# Substitutions in a minibinder against a viral tail protein

Target, a tail protein from a viral metagenome: MAISSVKAALAVDLAAITTANGYSTNTAKVYKVPKMLHEVDTTYMPAWSVFLINSPALFDNESGVGYELNYGVIAFNKVDVDEDESGDMEDILVLMFEDFVSKMKTGTTLKLDGVQEIRIRDFFPMLDVLKGQAYIPITIHYYGG

Starting binder, 87 residues: NNDDYEMTPEDQYVQLEILAQYMADKEEKGRPPLKEDVKNFLDNISGMAKQLGKTPIEVLDDLIERVKDKPKRKKVAEEFKEIVKKQ

Backbone model:
Amino acid sequence: MAISSVKAALAVDLAAITTANGYSTNTAKVYKVPKMLHEVDTTYMPAWSVFLINSPALFDNESGVGYELNYGVIAFNKVDVDEDESGDMEDILVLMFEDFVSKMKTGTTLKLDGVQEIRIRDFFPMLDVLKGQAYIPITIHYYGG
Amino acid sequence: NNDDYEMTPEDQYVQLEILAQYMADKEEKGRPPLKEDVKNFLDNISGMAKQLGKTPIEVLDDLIERVKDKPKRKKVAEEFKEIVKKQ
């Protein structure tokens, strides 16, 4: 199983976070490279970015290889209101996070051969006037043996 | 395809800036950087330096210029520059 299969599954899972699939979020775009908030056109929000930070080996022995796959996930969204609505922006990002948590438990990434655990390390909103993002670092424990 | 797996140099600088922003914004809220945050940042700098044929200090100087109008991110990059100098 290639590590690229994990990123692909993450991207597929994120794209499936839609109202048609019973979620609160109706995802419009998934980027497979890192994006700053100003690089995401609001017409493509709600959006996600997913990127591999590093993949240190936990062990490498005769039984197999274990990796700690550290991914960054960023949620992006917008509001149709003036700059005084930053509290509403955080609520919208919390809904995206709740959908993400649910998808990580039920989606295809956790079901890949070799994936042992998906640990969500943080949810950290970083707001701006009319749009916002939340950084969601995760760790996936992956055993190749 | 390889484009979904490999990042361009610009993508890598965007990643460094995201990691710097995250650490800076957490520090402002009284949350010190974790060992993992520091390791992730240093690993990315080292990897970029090798790929670009630069020193880690040169990568950090490029990042500092990139974020010169963002004082909190700039401070993080400068702190890591001092850490790298001591290695």

The site combines a loop, target Lys32 to Met36, with a largely hydrophobic surface formed by target Phe51, Ile53, Ile74, Phe124, Met126 and Tyr135. Binder helix 1 lies across both, while helix 2 meets the polar target residues Asn54 and Arg121. All structures and outcomes described here are computational predictions, not assay results. Residues belong to the binder unless identified as the target's, and the baseline is the best design so far.

## Lys26 to Gln, Arg31 to Ala, Asn44 to Trp

Relative to the starting baseline, this mutant is predicted to bind far worse. Originally, Lys26 rests against target Phe124, Arg31 forms a salt bridge with target Asp122, and Asn44 hydrogen-bonds to the backbone of target Ile53. The mutant cannot be placed reliably, so the damaging change is unidentified.

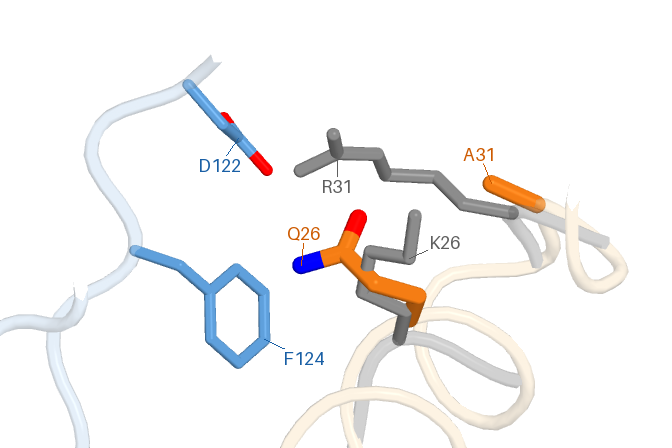
Lys26 to Gln and Arg31 to Ala overlaid on the baseline pose near target Asp122 and Phe124, with old side chains gray, new ones orange and target residues blue. Only one of the repeated predictions is pictured each time, with dashes for its possible hydrogen bonds; the description keeps to bonds found in a majority of the models.

## Tyr5 to Arg, Tyr22 to Phe, Asn44 to Leu

If these substitutions are made, the binder is expected to bind about equally well, and the baseline stands. Phe22 keeps the ring contacts with target Phe124 and Tyr135 but lacks the hydroxyl that bonds to target Asp122. Leu44 also gives up a hydrogen bond, and Arg5 meets target Val33 near the like-charged target Lys35. New interactions may compensate, including a salt bridge from Lys26 to target Asp122.

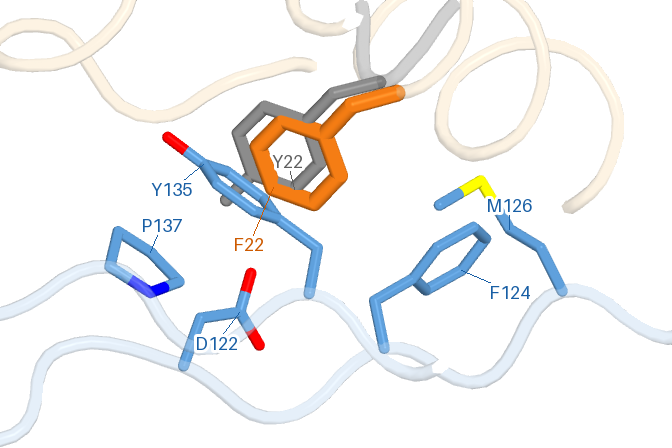
Tyr22 to Phe beside target Asp122, Phe124 and Tyr135.

## Glu17 to Met, Gln21 to Ala, Asp25 to Tyr

As a result of these substitutions, much predicted affinity is lost. The original residues line helix 1, contacting target Met36, Met126 and Phe124, respectively. Greater hydrophobicity might seem to suit such partners, but no dependable complex emerges to show why the combination fails.

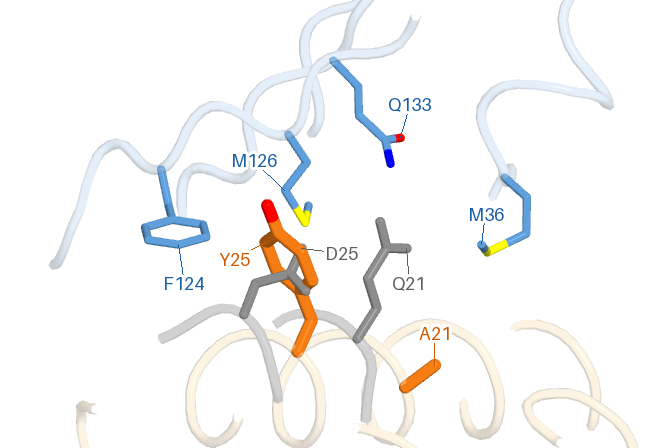
Asp25 to Tyr and Gln21 to Ala overlaid on the baseline pose near target Phe124 and Met126.

## Glu10 to Asp, Glu36 to Lys

Between this pair and the baseline, modelled binding strongly favors the baseline. Glu10 has no lasting target contact, whereas Glu36 forms a salt bridge with target Arg121. The mutant's placement is uncertain, but lysine plausibly turns that attraction into repulsion.

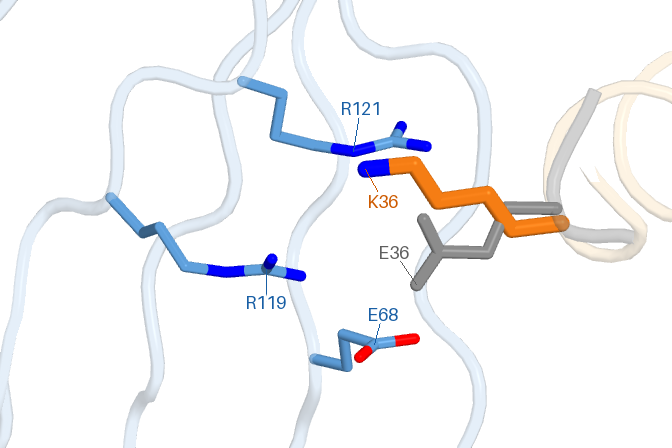
Glu36 to Lys overlaid on the baseline pose near target Arg119 and Arg121.

## Lys26 to Glu, Asp37 to Ser

Compared with the baseline, this mutant's computed binding is far worse. Lys26 originally lies against target Phe124, and Asp37 grazes target Arg121. No reliable pose results, although an acid at position 26 could be repelled by nearby target Asp122.

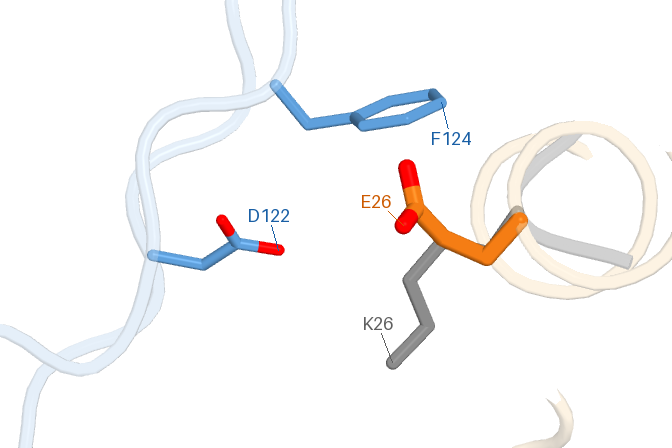
Lys26 to Glu overlaid on the baseline pose near target Asp122 and Phe124.

## Met7 to Glu, Gln15 to Lys, Arg31 to Lys

If these three changes are made, the binder is predicted to bind better, and all three enter the baseline. Glu7 keeps methionine's contact with target Pro34. Lys15 still lies against target Pro34 and Phe51 and adds a hydrogen bond to the backbone of target Leu52, a role suited to a long chain with a polar tip. Lys31 loses the salt bridge to target Asp122. The new bond may contribute to the gain, but no substitution is tested alone.

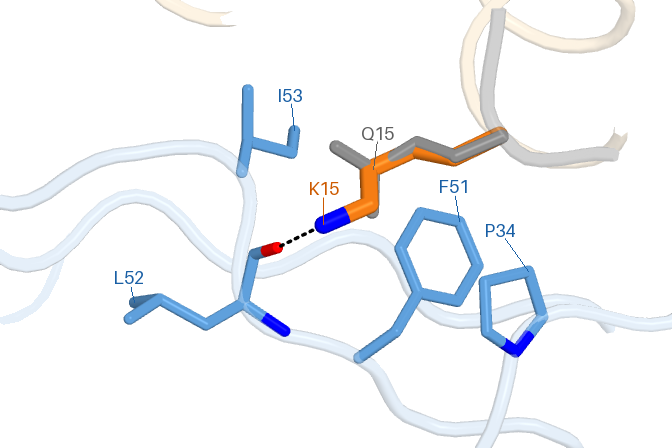
Gln15 to Lys beside target Pro34, Phe51 and Leu52.

## Lys26 to Leu, Asn44 to Gln

These two substitutions result in a loss of predicted affinity. Leu26 preserves the contact with target Phe124, but Gln44 only brushes target Ile53 and no longer bonds to its backbone. The extra methylene may put the amide out of position.

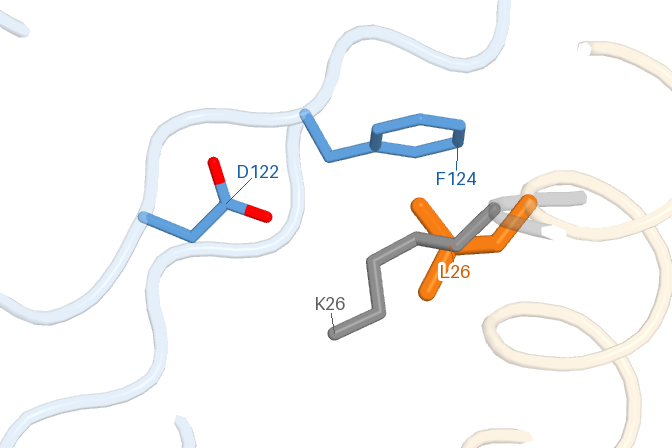
Lys26 to Leu beside target Asp122 and Phe124.

## Val14 to Ser, Tyr22 to Ile, Asp25 to Ser

Against this mutant, the baseline holds the advantage in predicted binding. Ser14 gives up valine's contacts with target Pro34 and Lys35. Ile22 touches target Met126 and Tyr135 but loses target Asp122 and Phe124, while Ser25 keeps target Phe124 and adds target Met126. Ile18 and Leu19 also lose hydrophobic contacts, suggesting poorer packing of helix 1 despite some gains elsewhere.

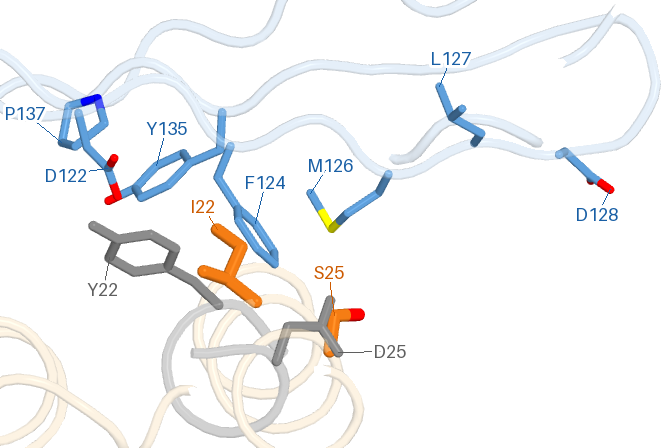
Tyr22 to Ile and Asp25 to Ser beside target Asp122, Phe124, Met126 and Tyr135.

## Tyr22 to Arg, Lys72 to Glu

With the baseline as reference, this mutant's modelled binding is far worse. The binder adopts a different pose, in which Arg22 hydrogen-bonds to target Gln133 and the backbone of target Met126 and Leu127. Position 72 has no stable contact in either design, so losing tyrosine's fit against target Asp122, Phe124 and Tyr135 is the likelier cause.

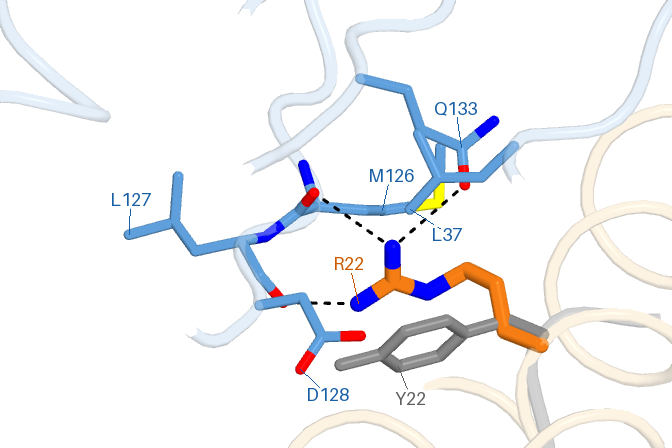
Tyr22 to Arg near target Met126, Leu127 and Gln133, with the baseline overlaid on the mutant's pose.

## Asp37 to Lys, Lys72 to Tyr

If this pair is introduced, binding is expected to be far worse. Neither original residue consistently touches the target, and the mutant has no trustworthy placement, so contacts do not explain the result. Repulsion between Lys37 and target Arg121 is one possibility.

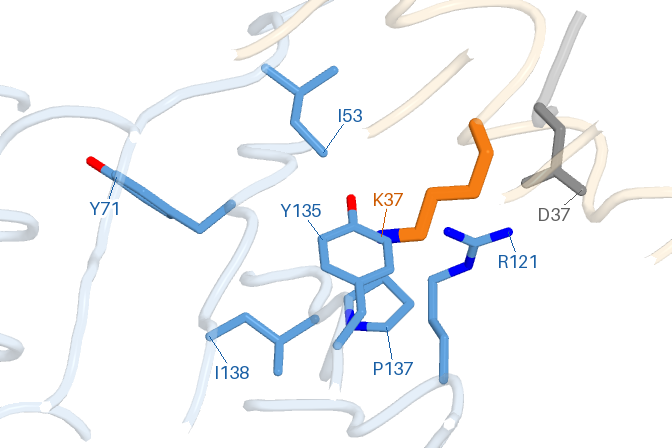
Asp37 to Lys overlaid on the baseline pose near target Ile53, Arg121 and Pro137.

## Tyr22 to Gln, Lys26 to Glu

As a result of these changes, computed affinity falls sharply. Both original residues contact target Phe124, and Tyr22 also engages target Asp122 and Tyr135. The new contacts cannot be established, but removing the ring while adding an acid near target Asp122 may harm both packing and charge complementarity.

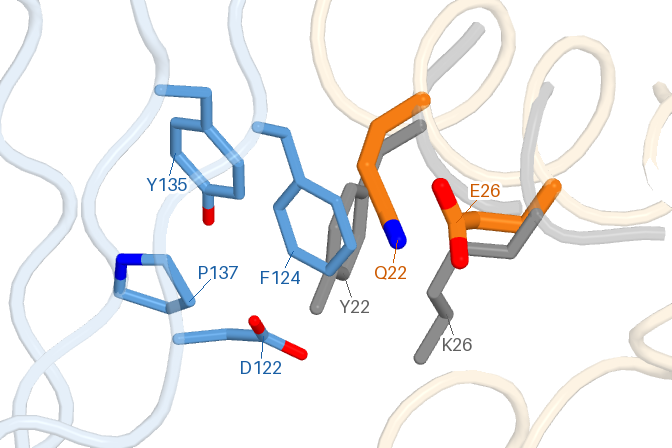
Tyr22 to Gln and Lys26 to Glu with target Asp122, Phe124 and Tyr135.

## Tyr5 to Asp, Lys31 to Met

Between this mutant and the baseline, predicted binding favors the mutant, and both substitutions are carried forward. Neither old side chain has a persistent target contact. Asp5 now lies against target Lys32, forms a salt bridge with it, and makes a backbone hydrogen bond to target Lys7. Met31 only skims target Phe124, so matching an acid to these lysines is the more plausible, though unisolated, source of the gain.

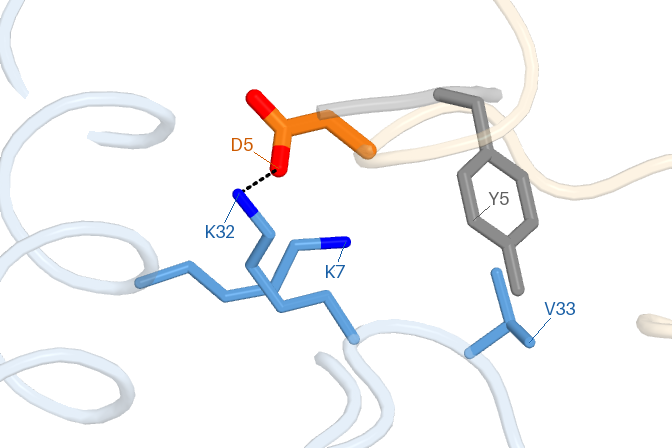
Tyr5 to Asp beside target Lys7, Lys32 and Val33.

## Asp11 to Asn, Val14 to Thr

In modelled binding, this mutant is roughly equivalent to the baseline, which is retained. Asn11 keeps target Val33 and adds target Pro34, while Thr14 keeps target Pro34 but loses target Lys35. Asp5 and Glu7 shed contacts as Glu6 engages target Lys7, Phe51 and Leu52, an exchange that may balance out.

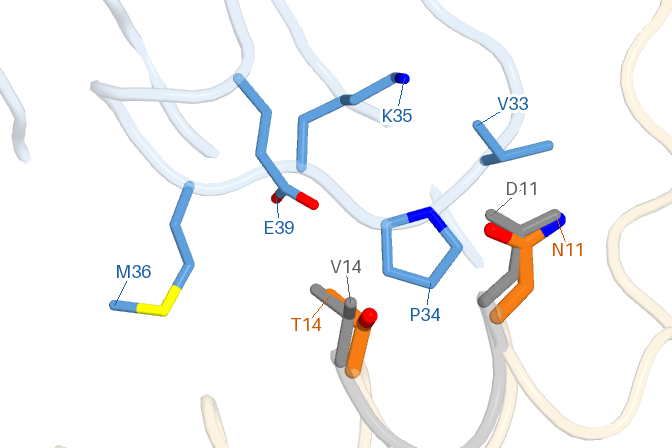
Val14 to Thr and Asp11 to Asn beside target Val33, Pro34 and Lys35.

## Lys15 to Gln, Ile18 to Val

If both substitutions are made, the binder is predicted to bind far worse. Gln15 retains lysine's contacts, including the bond to the backbone of target Leu52. The shorter Val18 keeps target Met36, Ile74 and Tyr135 but no longer reaches target Pro34 or Phe51, and helix 2 loses contacts with target Ile53 and Asn54. Underfilling at position 18 probably matters, although the lost charge at position 15 may also contribute.

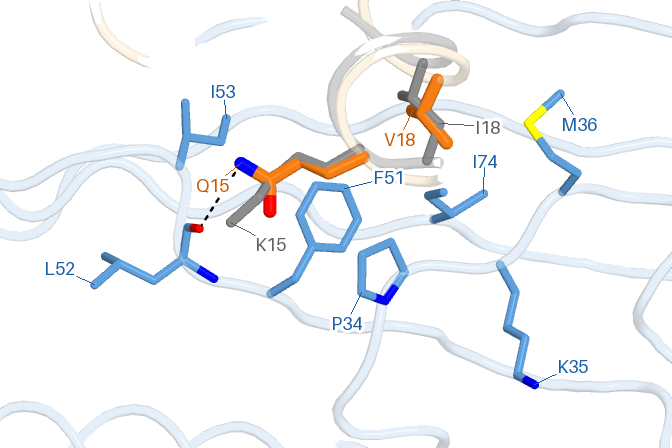
Ile18 to Val and Lys15 to Gln beside target Pro34, Phe51, Leu52 and Ile74.

## Val14 to Thr, Asn40 to Leu

As a result of this pair, predicted affinity declines. Thr14 preserves valine's contacts. Leu40 still touches target Ile53 and reaches target Asn70, but cannot hydrogen-bond to target Asn54. The added packing apparently does not replace that polar interaction.

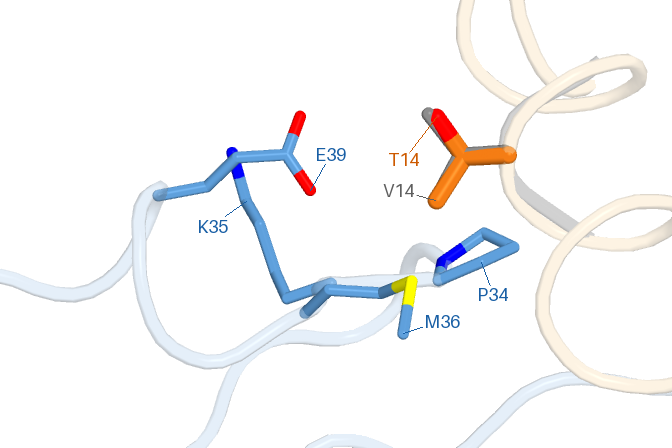
Val14 to Thr beside target Pro34 and Lys35.

## Val14 to Thr, Ile18 to Val, Leu19 to Gln

In computed binding, the baseline has the advantage over this mutant. Thr14 again keeps its contacts, but Val18 loses target Pro34, Met36 and Phe51, and polar Gln19 only grazes target Ile53, where leucine packed. Asp5 and Asp43 also lose hydrogen bonds. A thinner hydrophobic center is a likely cause. The drop is smaller than in the other Val18 mutant, suggesting that the accompanying substitutions matter.

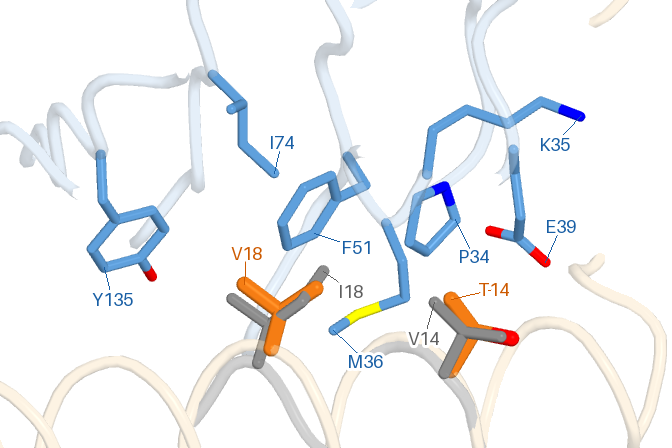
Ile18 to Val and Val14 to Thr beside target Pro34, Met36, Phe51 and Ile74.

## The final design and the target's preferences

The best design carries Tyr5 to Asp, Met7 to Glu, Gln15 to Lys and Arg31 to Met, the last by way of lysine. It is predicted to bind far better than the start, with a confidently modelled interface.

Final binder: NNDDDEETPEDQYVKLEILAQYMADKEEKGMPPLKEDVKNFLDNISGMAKQLGKTPIEVLDDLIERVKDKPKRKKVAEEFKEIVKKQ

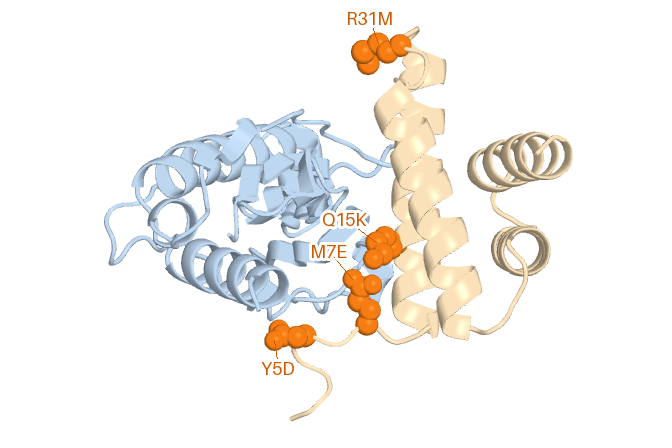
The final complex, with the target pale blue, the binder pale orange and side chains that differ from the start as orange spheres.

The predictions favor a hydrophobic center on helix 1, with isoleucine at 18 against target Pro34, Met36, Phe51, Ile74 and Tyr135, leucine at 19 on target Ile53, and an aromatic ring at 22 against target Phe124 and Tyr135. Around it, they favor an acid at 5 facing target Lys32, lysine at 15 reaching the backbone of target Leu52, and short hydrogen-bonding side chains at 40, 43 and 44 for target Asn54 and the backbone of target Ile53. Position 14 appears to accept valine or threonine, and the salt bridge from position 31 appears dispensable.

They disfavor smaller or polar replacements in the center, glutamate at 26 near target Asp122, and lysine at 36 or 37 near target Arg121. Because every mutant combines substitutions, each single-position preference remains an inference.